# Editing a helical minibinder against a Bizionia DUF7793 protein

The target, a DUF7793 domain-containing protein from Bizionia (possibly a single domain of it): MNALILNKLDTVKFWIENDILFCKFNQLDYYFSEDEARFFLTKIEKLTKGNPMPCVIDARQFVGNFSPSAAKLFTASPIIENILVHAFIADTFNVKLLIGSFIRIFGQKAHMQIFNTPETALEYCIIAKNLRDA

The starting binder, a minibinder of 81 residues: MSKERIDELIEEGIEKYKDLLTEGEKEKFRKILRAAMAEVVELFKVHAKEQGISPEDYDRELEDNLKEFRRNKLTFLIAAQ

Computed backbone of the complex, before any changes:
Amino acid sequence: MNALILNKLDTVKFWIENDILFCKFNQLDYYFSEDEARFFLTKIEKLTKGNPMPCVIDARQFVGNFSPSAAKLFTASPIIENILVHAFIADTFNVKLLIGSFIRIFGQKAHMQIFNTPETALEYCIIAKNLRDA
Amino acid sequence: MSKERIDELIEEGIEKYKDLLTEGEKEKFRKILRAAMAEVVELFKVHAKEQGISPEDYDRELEDNLKEFRRNKLTFLIAAQ
């Protein structure tokens, strides 16, 4: 029983490929308290090292919620504000509604968009990266 | 779904977060939620047709989605204050 004591946040995969940050949710039933939001943001900061880049967020497997204080941490974070664009992958009704509500309220200061497929989300991020570099 | 049921769901949600809300915020969020939940009802009609949701399951699934949406919307509205 070596894997069953893991923190829920250890089931979110993060990596960088071609100066694009990827975040993939691969387990159901995520809950973000304030402390868990801080931990999540710290992982992003360590990976990106403060370098602005686009982000693909694969939320197709996401089932979860946030405390209001966790949501506030995400939206006020300089780490999140430093991300060039946020490309969310979502193909279910519930997750699209969740992300759509988030974008409606917080998307004034950031470029955020929902995509049905990984390919279209990646294309959006590549375009944003190319515009930054031009 | 009736306007009366939507209003009940809104009041239940606001009551849950009442300790985080001023009376002005409650009234502001009622208006936002009423419009947003009416939109979710319309989006759910399209979704239910696309997925072939049976008439037997329709009302339950709509209400479950409205409750989840209400929670998430209120969470984000509170966070934006």

The site on the target is largely helical. One stretch presents F93, L97, L98, F102, I105 and F106, interspersed with the polar N94, S101 and R104. Beside it, a loop running from V63 to S67 leads into P68, A71 and K72. The binder meets this surface with its second and third helices.

All complexes described here are models, and every binding outcome is a prediction drawn from them, not a measurement. Each round edits the reference, meaning the best design so far, and is compared with it. Edited positions always belong to the binder.

## Round 1: K73→M

With K73→M, the modelled interaction gets stronger, and the variant becomes the reference. The lysine, in helix 3, touches only the target's I105, whereas methionine also reaches S101 and R104. Binder F76 gains contact with I105, while binder E68 loses its hold on target N94, hydrogen bond included. An uncharged side chain plausibly sits more comfortably than lysine between a hydrophobic isoleucine and a positive arginine.

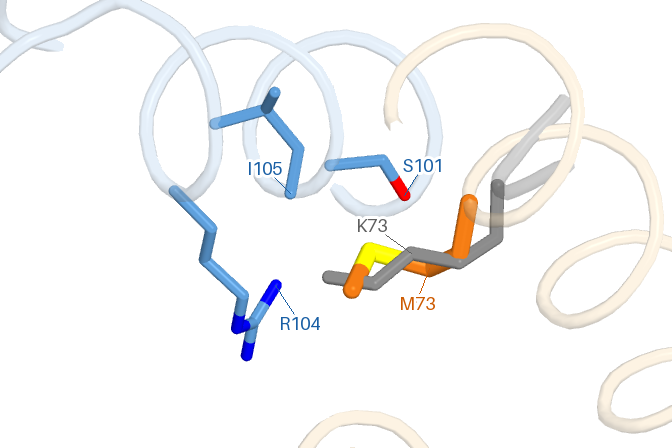
K73→M beside target S101, R104 and I105, with the old side chain in gray, the new one in orange and target residues in blue. These views use one predicted model apiece and draw its polar contacts as dashes; only those that persist from model to model count as bonds in the text.

## Round 2: H47→F

The edit H47→F is predicted to be harmful and is dropped. Histidine at this helix 2 position rests against the target's F93, and phenylalanine does the same. Pairing two phenyl rings might seem attractive, but it brings no new partner. The contacts do not account for the decline, though histidine's smaller size or ring nitrogens may matter.

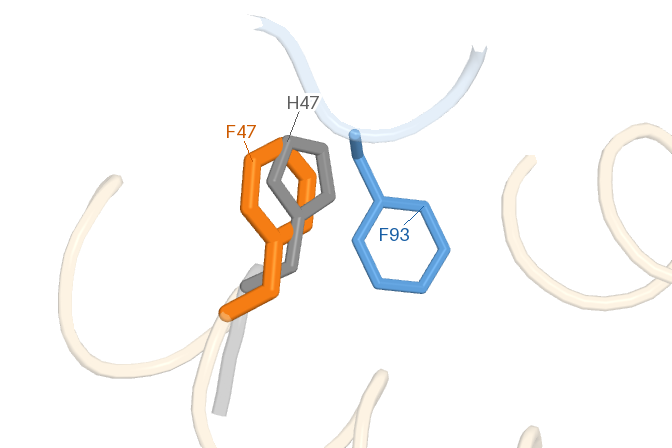
H47→F next to target F93.

## Round 3: A80→F

A80→F is predicted to be severely damaging, and alanine stays. Near the end of helix 3, the alanine methyl group meets the target's F106. Phenylalanine extends to I105 and K109 as well, but back in helix 2, binder L43 parts from target F93. A likely reading is that the ring is too large for the space and shifts the binder, so that touching more residues here makes for a poorer fit overall.

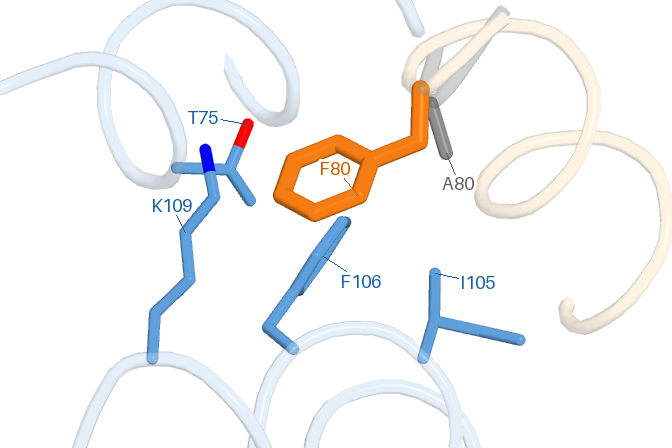
A80→F among the target's T75, I105, F106 and K109.

## Round 4: L77→I

The L77→I variant is far inferior by the score and is discarded. Both isomers contact the target's I105 from helix 3, yet binder L43 again loses target F93. Isoleucine branches closer to the backbone than leucine and is somewhat less suited to a helix, which could disturb how this segment settles. The contacts alone do not explain so large an effect.

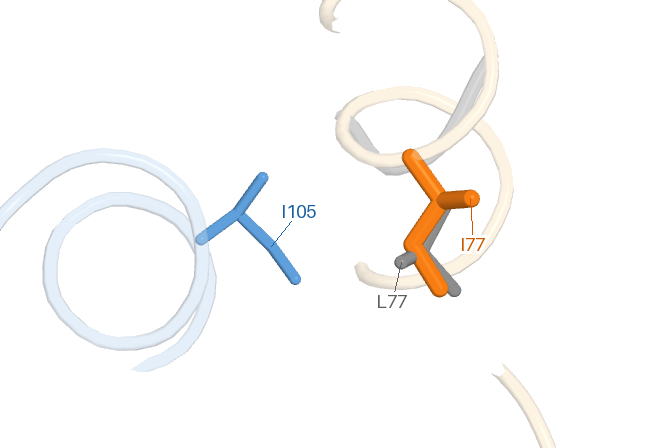
L77→I against target I105.

## Round 5: E39→R + R71→L

Together, E39→R + R71→L leave the modelled interaction about unchanged, and neither is kept. In helix 2, E39 forms a salt bridge with the target's R104, and arginine replaces it with a close approach of like charges. In helix 3, R71 only grazes target N65, and leucine finds no lasting partner. Binder M73 also loses target S101 and R104, and binder F76 loses F66.

These changes look unfavorable, so the contacts leave the even result unexplained. The salt bridge may contribute little, or one edit may offset the other.

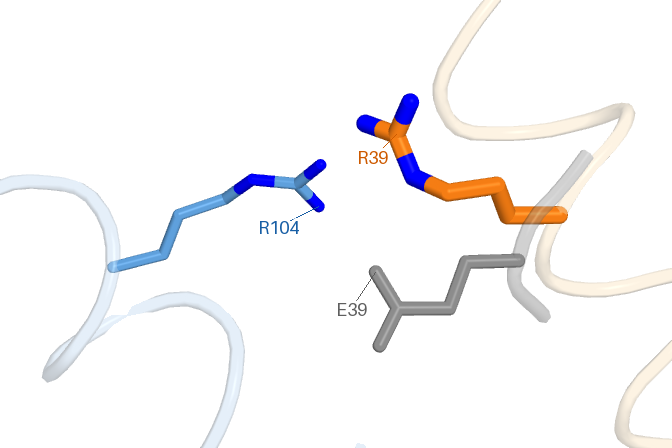
E39→R near target R104.

## Round 6: V40→A

The modelled interaction gets much weaker with V40→A, so valine remains. From helix 2, valine presses against the target's L97, while alanine only brushes L97 and F93. Removing two methyl groups probably leaves a gap over this hydrophobic patch.

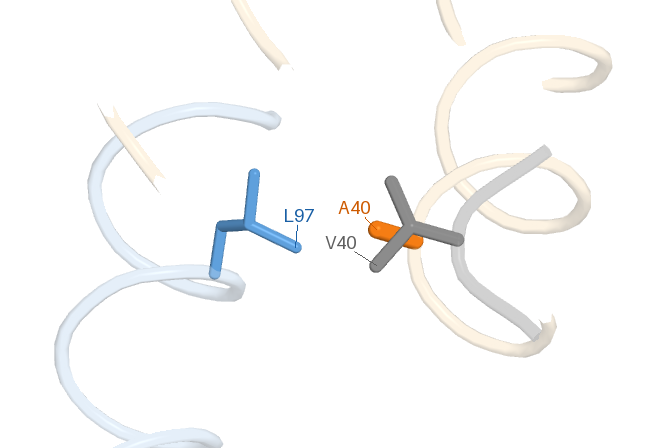
V40→A opposite target L97.

## Round 7: N65→S + T75→I

The pair N65→S + T75→I is predicted to be advantageous, and both edits enter the reference. Both lie in helix 3. Binder N65 leans on the target's F93, whereas the shorter serine makes a hydrogen bond to N94. At position 75, threonine and isoleucine each contact target P68, but isoleucine offers the proline ring a wholly nonpolar surface. Either change could help, and since they arrive together, neither can be credited alone.

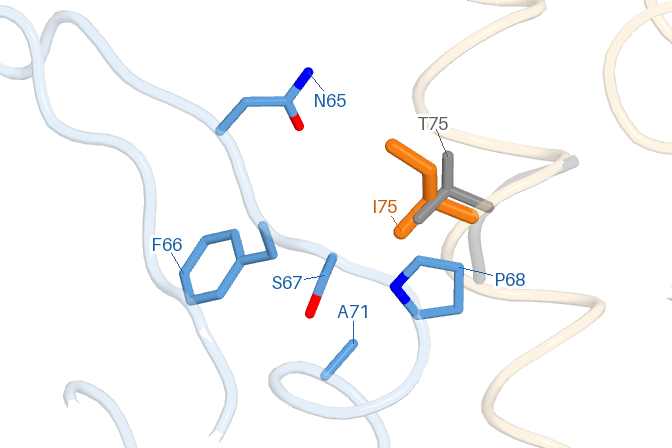
T75→I with the target's N65, F66, S67, P68 and A71.

## Round 8: H47→Y

H47→Y is inferior by the score and is not carried forward. Tyrosine keeps the histidine's contact with target F93. Elsewhere, binder E68 comes up against target N94 and binder R71 against target N65, without any net benefit. Tyrosine has a polar group and fares poorly just as phenylalanine does, so polarity alone is an unlikely explanation. The position may prefer the compact imidazole ring.

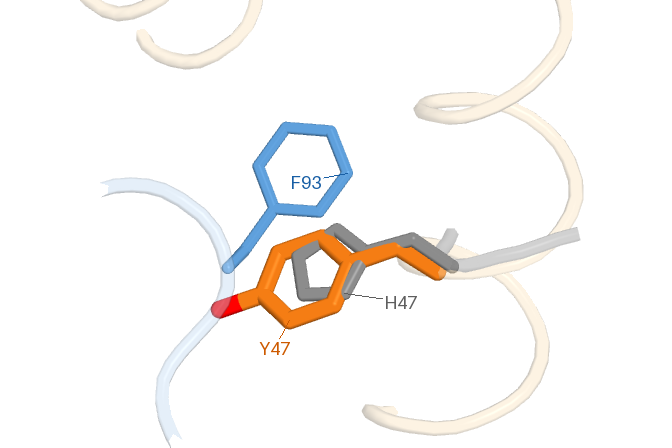
H47→Y next to target F93.

## Round 9: F69→H

F69→H is predicted to be tolerated, with no clear gain, and the reference keeps phenylalanine. That helix 3 ring only skims the target's L97 and S101, while histidine sits more firmly on L97. Binder V40 and S65 pick up target F93, and binder E68 forms a hydrogen bond to N94, but binder M73 loses R104. These small rearrangements may cancel, and either ring appears to serve.

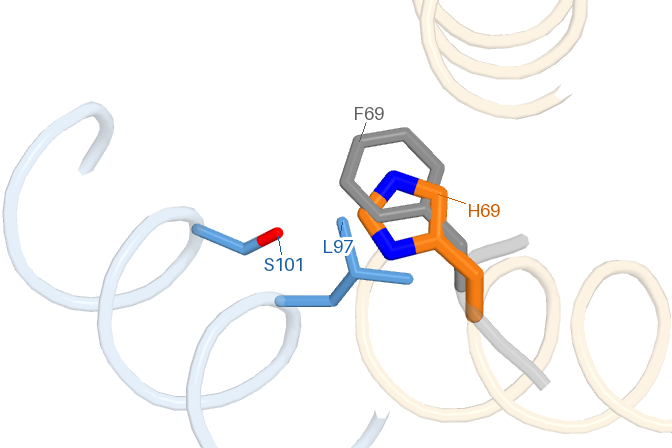
F69→H beside target L97 and S101.

## Round 10: E68→L

The E68→L variant is superior by the score and takes over as the reference. The glutamate in helix 3 makes only glancing contact with the target's N94, whereas leucine settles against it. Binder S65 now touches target F93, and binder R71 donates a hydrogen bond to the backbone of target G64.

Bringing a carboxylate into an interface costs it some of its bound water, and this one has no steady hydrogen bond in return. Leucine probably avoids that cost and favors the helix too, even though the residue it faces is polar.

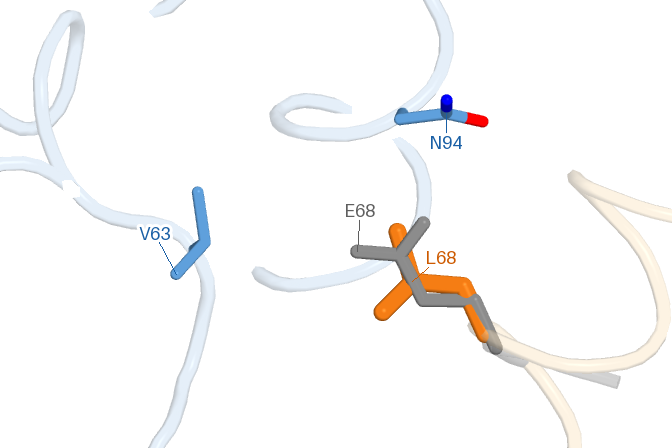
E68→L near target V63 and N94.

## Round 11: G24→A

G24→A is predicted to be harmless but no improvement, and it is set aside. Neither residue at this helix 2 position engages the target consistently. Alanine generally stabilizes a helix relative to glycine, but any such effect does not show in the modelled interaction.

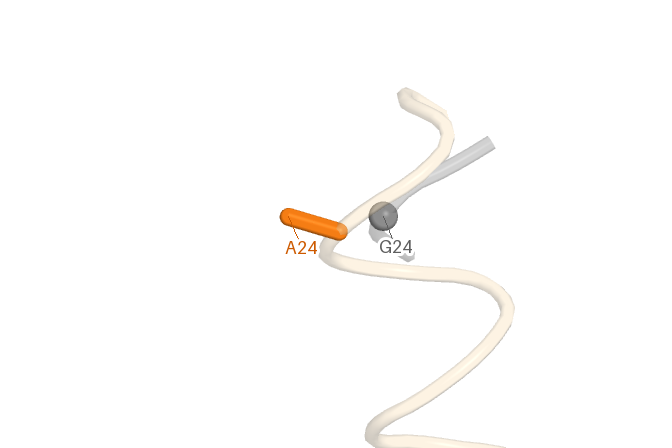
G24→A, with no target residue near enough to draw.

## Round 12: M37→S

The modelled interaction holds steady with M37→S, and the reference is unchanged. Methionine and serine at this helix 2 position both lack a persistent partner on the target. That probably explains why a considerable change in size and polarity passes unnoticed.

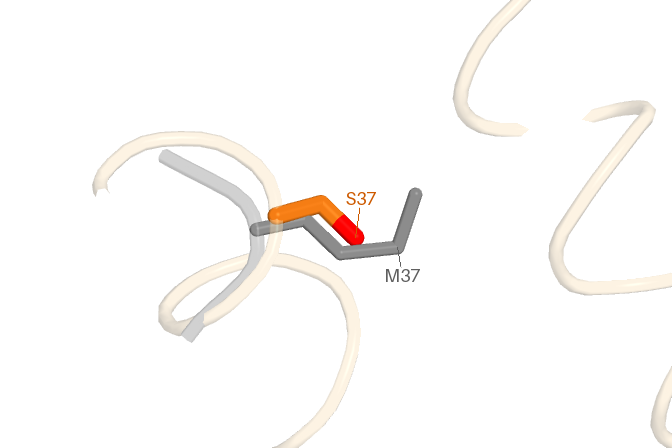
M37→S, with no target residue in close range.

## Round 13: A79→R

A79→R is predicted to be highly damaging and is rejected. Alanine in helix 3 fits against the target's A71 and K72. With arginine, the binder can no longer be placed on the target with confidence, so no new contacts can be described. A long, positive side chain plausibly lacks room where a methyl group fits, and it would also bring its charge toward K72.

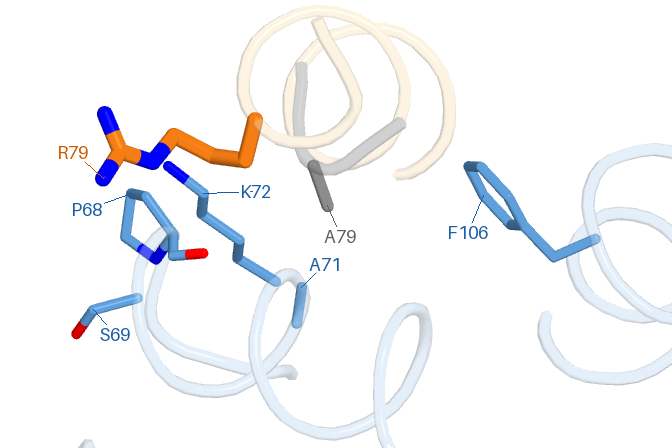
A79→R amid the target's P68, S69, A71, K72 and F106.

## Round 14: D59→E

The D59→E variant is about level by the score, so aspartate stays. The edit lengthens an acidic side chain early in helix 3 by one methylene group. The charge is conserved and neither version has a regular contact with the target, consistent with the lack of effect.

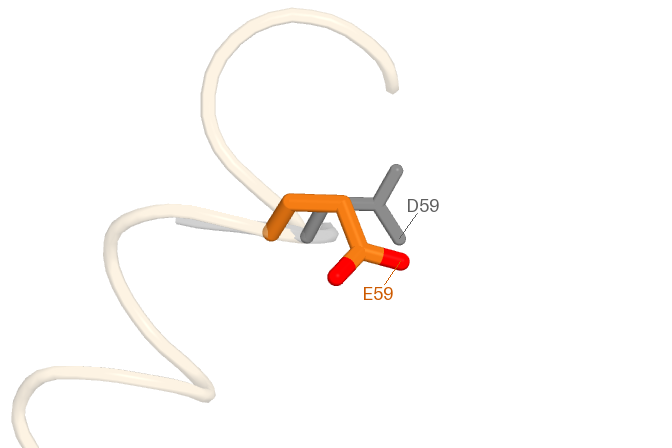
D59→E, too far from the target for any of its residues to appear.

## Round 15: F44→V + I78→M

In combination, F44→V + I78→M are predicted to be tolerated, without an advantage, and neither is adopted. Valine in helix 2 still reaches the target's F93, as phenylalanine does, and methionine in helix 3 preserves the isoleucine's contact with P68. Binder S65 loses both its contact with target F93 and its hydrogen bond to N94. Positions 44 and 78 seem to accept other nonpolar shapes, although opposing effects of the two edits cannot be excluded.

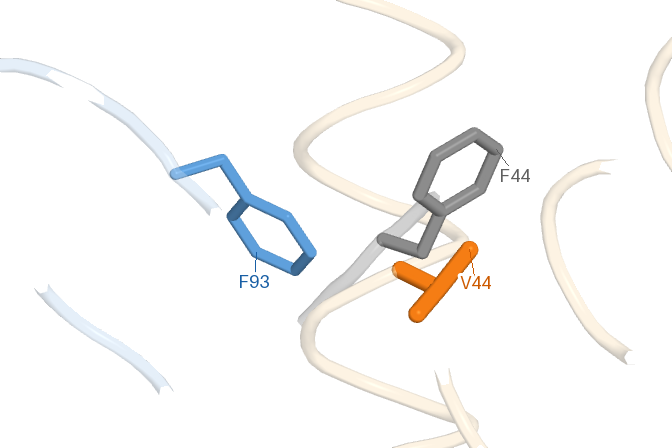
F44→V against target F93.

## Round 16: M73→H

With M73→H, the modelled interaction gets stronger, and histidine joins the reference. It retains the methionine's contacts with the target's S101, R104 and I105 and adds a hydrogen bond to S101. Binder R71 gains target N65, while binder F76 loses L98. Histidine is usually uncharged at neutral pH, so it probably preserves methionine's advantage over lysine beside R104 while also pairing with the serine hydroxyl.

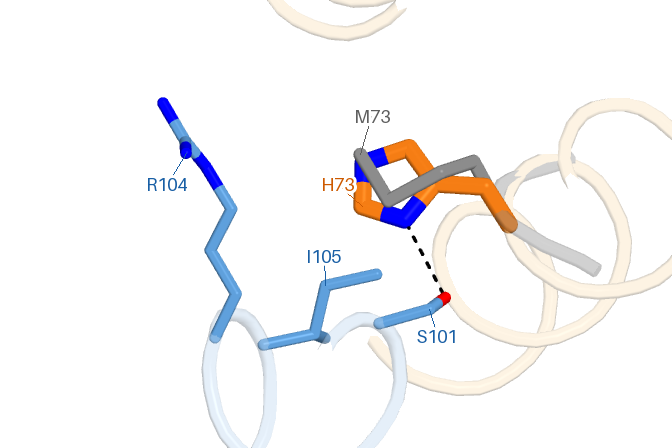
M73→H beside target S101, R104 and I105.

## Round 17: L43→V + A80→S

L43→V + A80→S make little difference by the score, and the reference stands. Valine in helix 2 maintains the leucine's contact with target F93, and serine in helix 3 maintains the alanine's contact with F106. Serine is only slightly larger than alanine, which fits the idea that position 80 has limited room, though it is tested only as part of this pair.

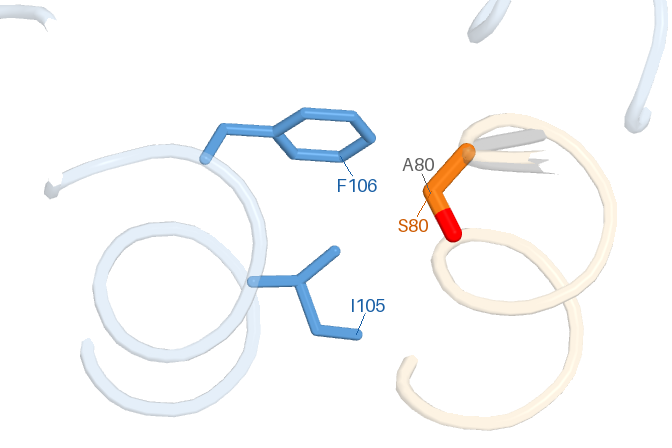
A80→S near target I105 and F106.

## Round 18: A80→P

The modelled interaction gets far weaker with A80→P, and the edit is dropped. Proline still touches the target's F106, but contacts shift along helix 3. Binder F69 loses target S101 and binder I78 loses P68, while binder F76 regains L98. Binder R71 trades a hydrogen bond to the backbone of target V63 for one to N65. Proline lacks the amide hydrogen that a helix needs and crowds the preceding turn, so it probably distorts this end of the interface.

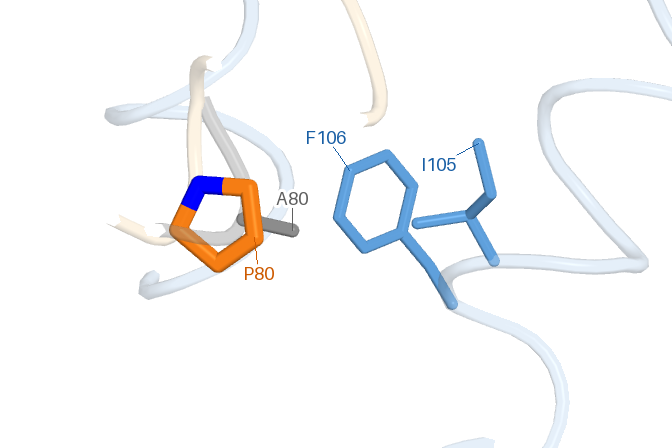
A80→P near target I105 and F106.

## The final design

The best design is the reference established in round 16: MSKERIDELIEEGIEKYKDLLTEGEKEKFRKILRAAMAEVVELFKVHAKEQGISPEDYDRELEDSLKLFRRNHLIFLIAAQ

It differs from the start by N65→S + E68→L + K73→H + T75→I, all in helix 3. It is far superior to the starting binder by the score, and its interface is predicted with confidence.

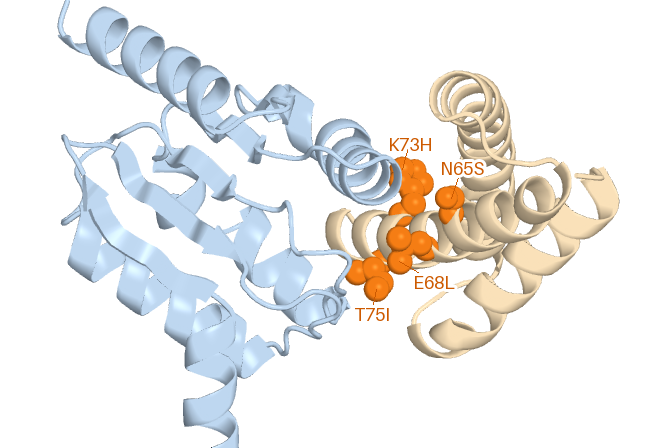
The whole final complex, with the target in pale blue, the binder in pale orange and side chains that differ from the start as orange spheres.

## What this target wants from a binder

The predictions favor a closely fitted, mostly nonpolar face built from two helices. On helix 2, position 40 needs enough bulk to cover the target's L97, which valine supplies and alanine does not. Binder L43, F44 and H47 gather around target F93. Valine is tolerated at 43 or 44 in paired edits, but 47 prefers histidine to the larger aromatic rings.

On helix 3, binder F76 spans the target's F66, A71, S101, F102, I105 and F106. It looks like the central anchor, although no round tests it. Position 77 favors leucine over isoleucine against target I105. Positions 79 and 80 favor small, helix-compatible residues, with alanine suiting both.

Near the target's polar residues, the predictions favor uncharged side chains at two positions: leucine at 68 against N94, and histidine at 73, hydrogen bonded to S101. Serine at 65 and isoleucine at 75 are favored as a pair. Binder R71 and N72 hydrogen bond to the backbone of the target's loop, and binder E39 pairs with target R104, but none of these is shown to be essential. Edits at 24, 37 and 59, which make no lasting contact, change little.

Above all, the predictions argue against shrinking V40, swapping L77 for isoleucine, placing arginine at 79, or putting a bulky ring or proline at 80.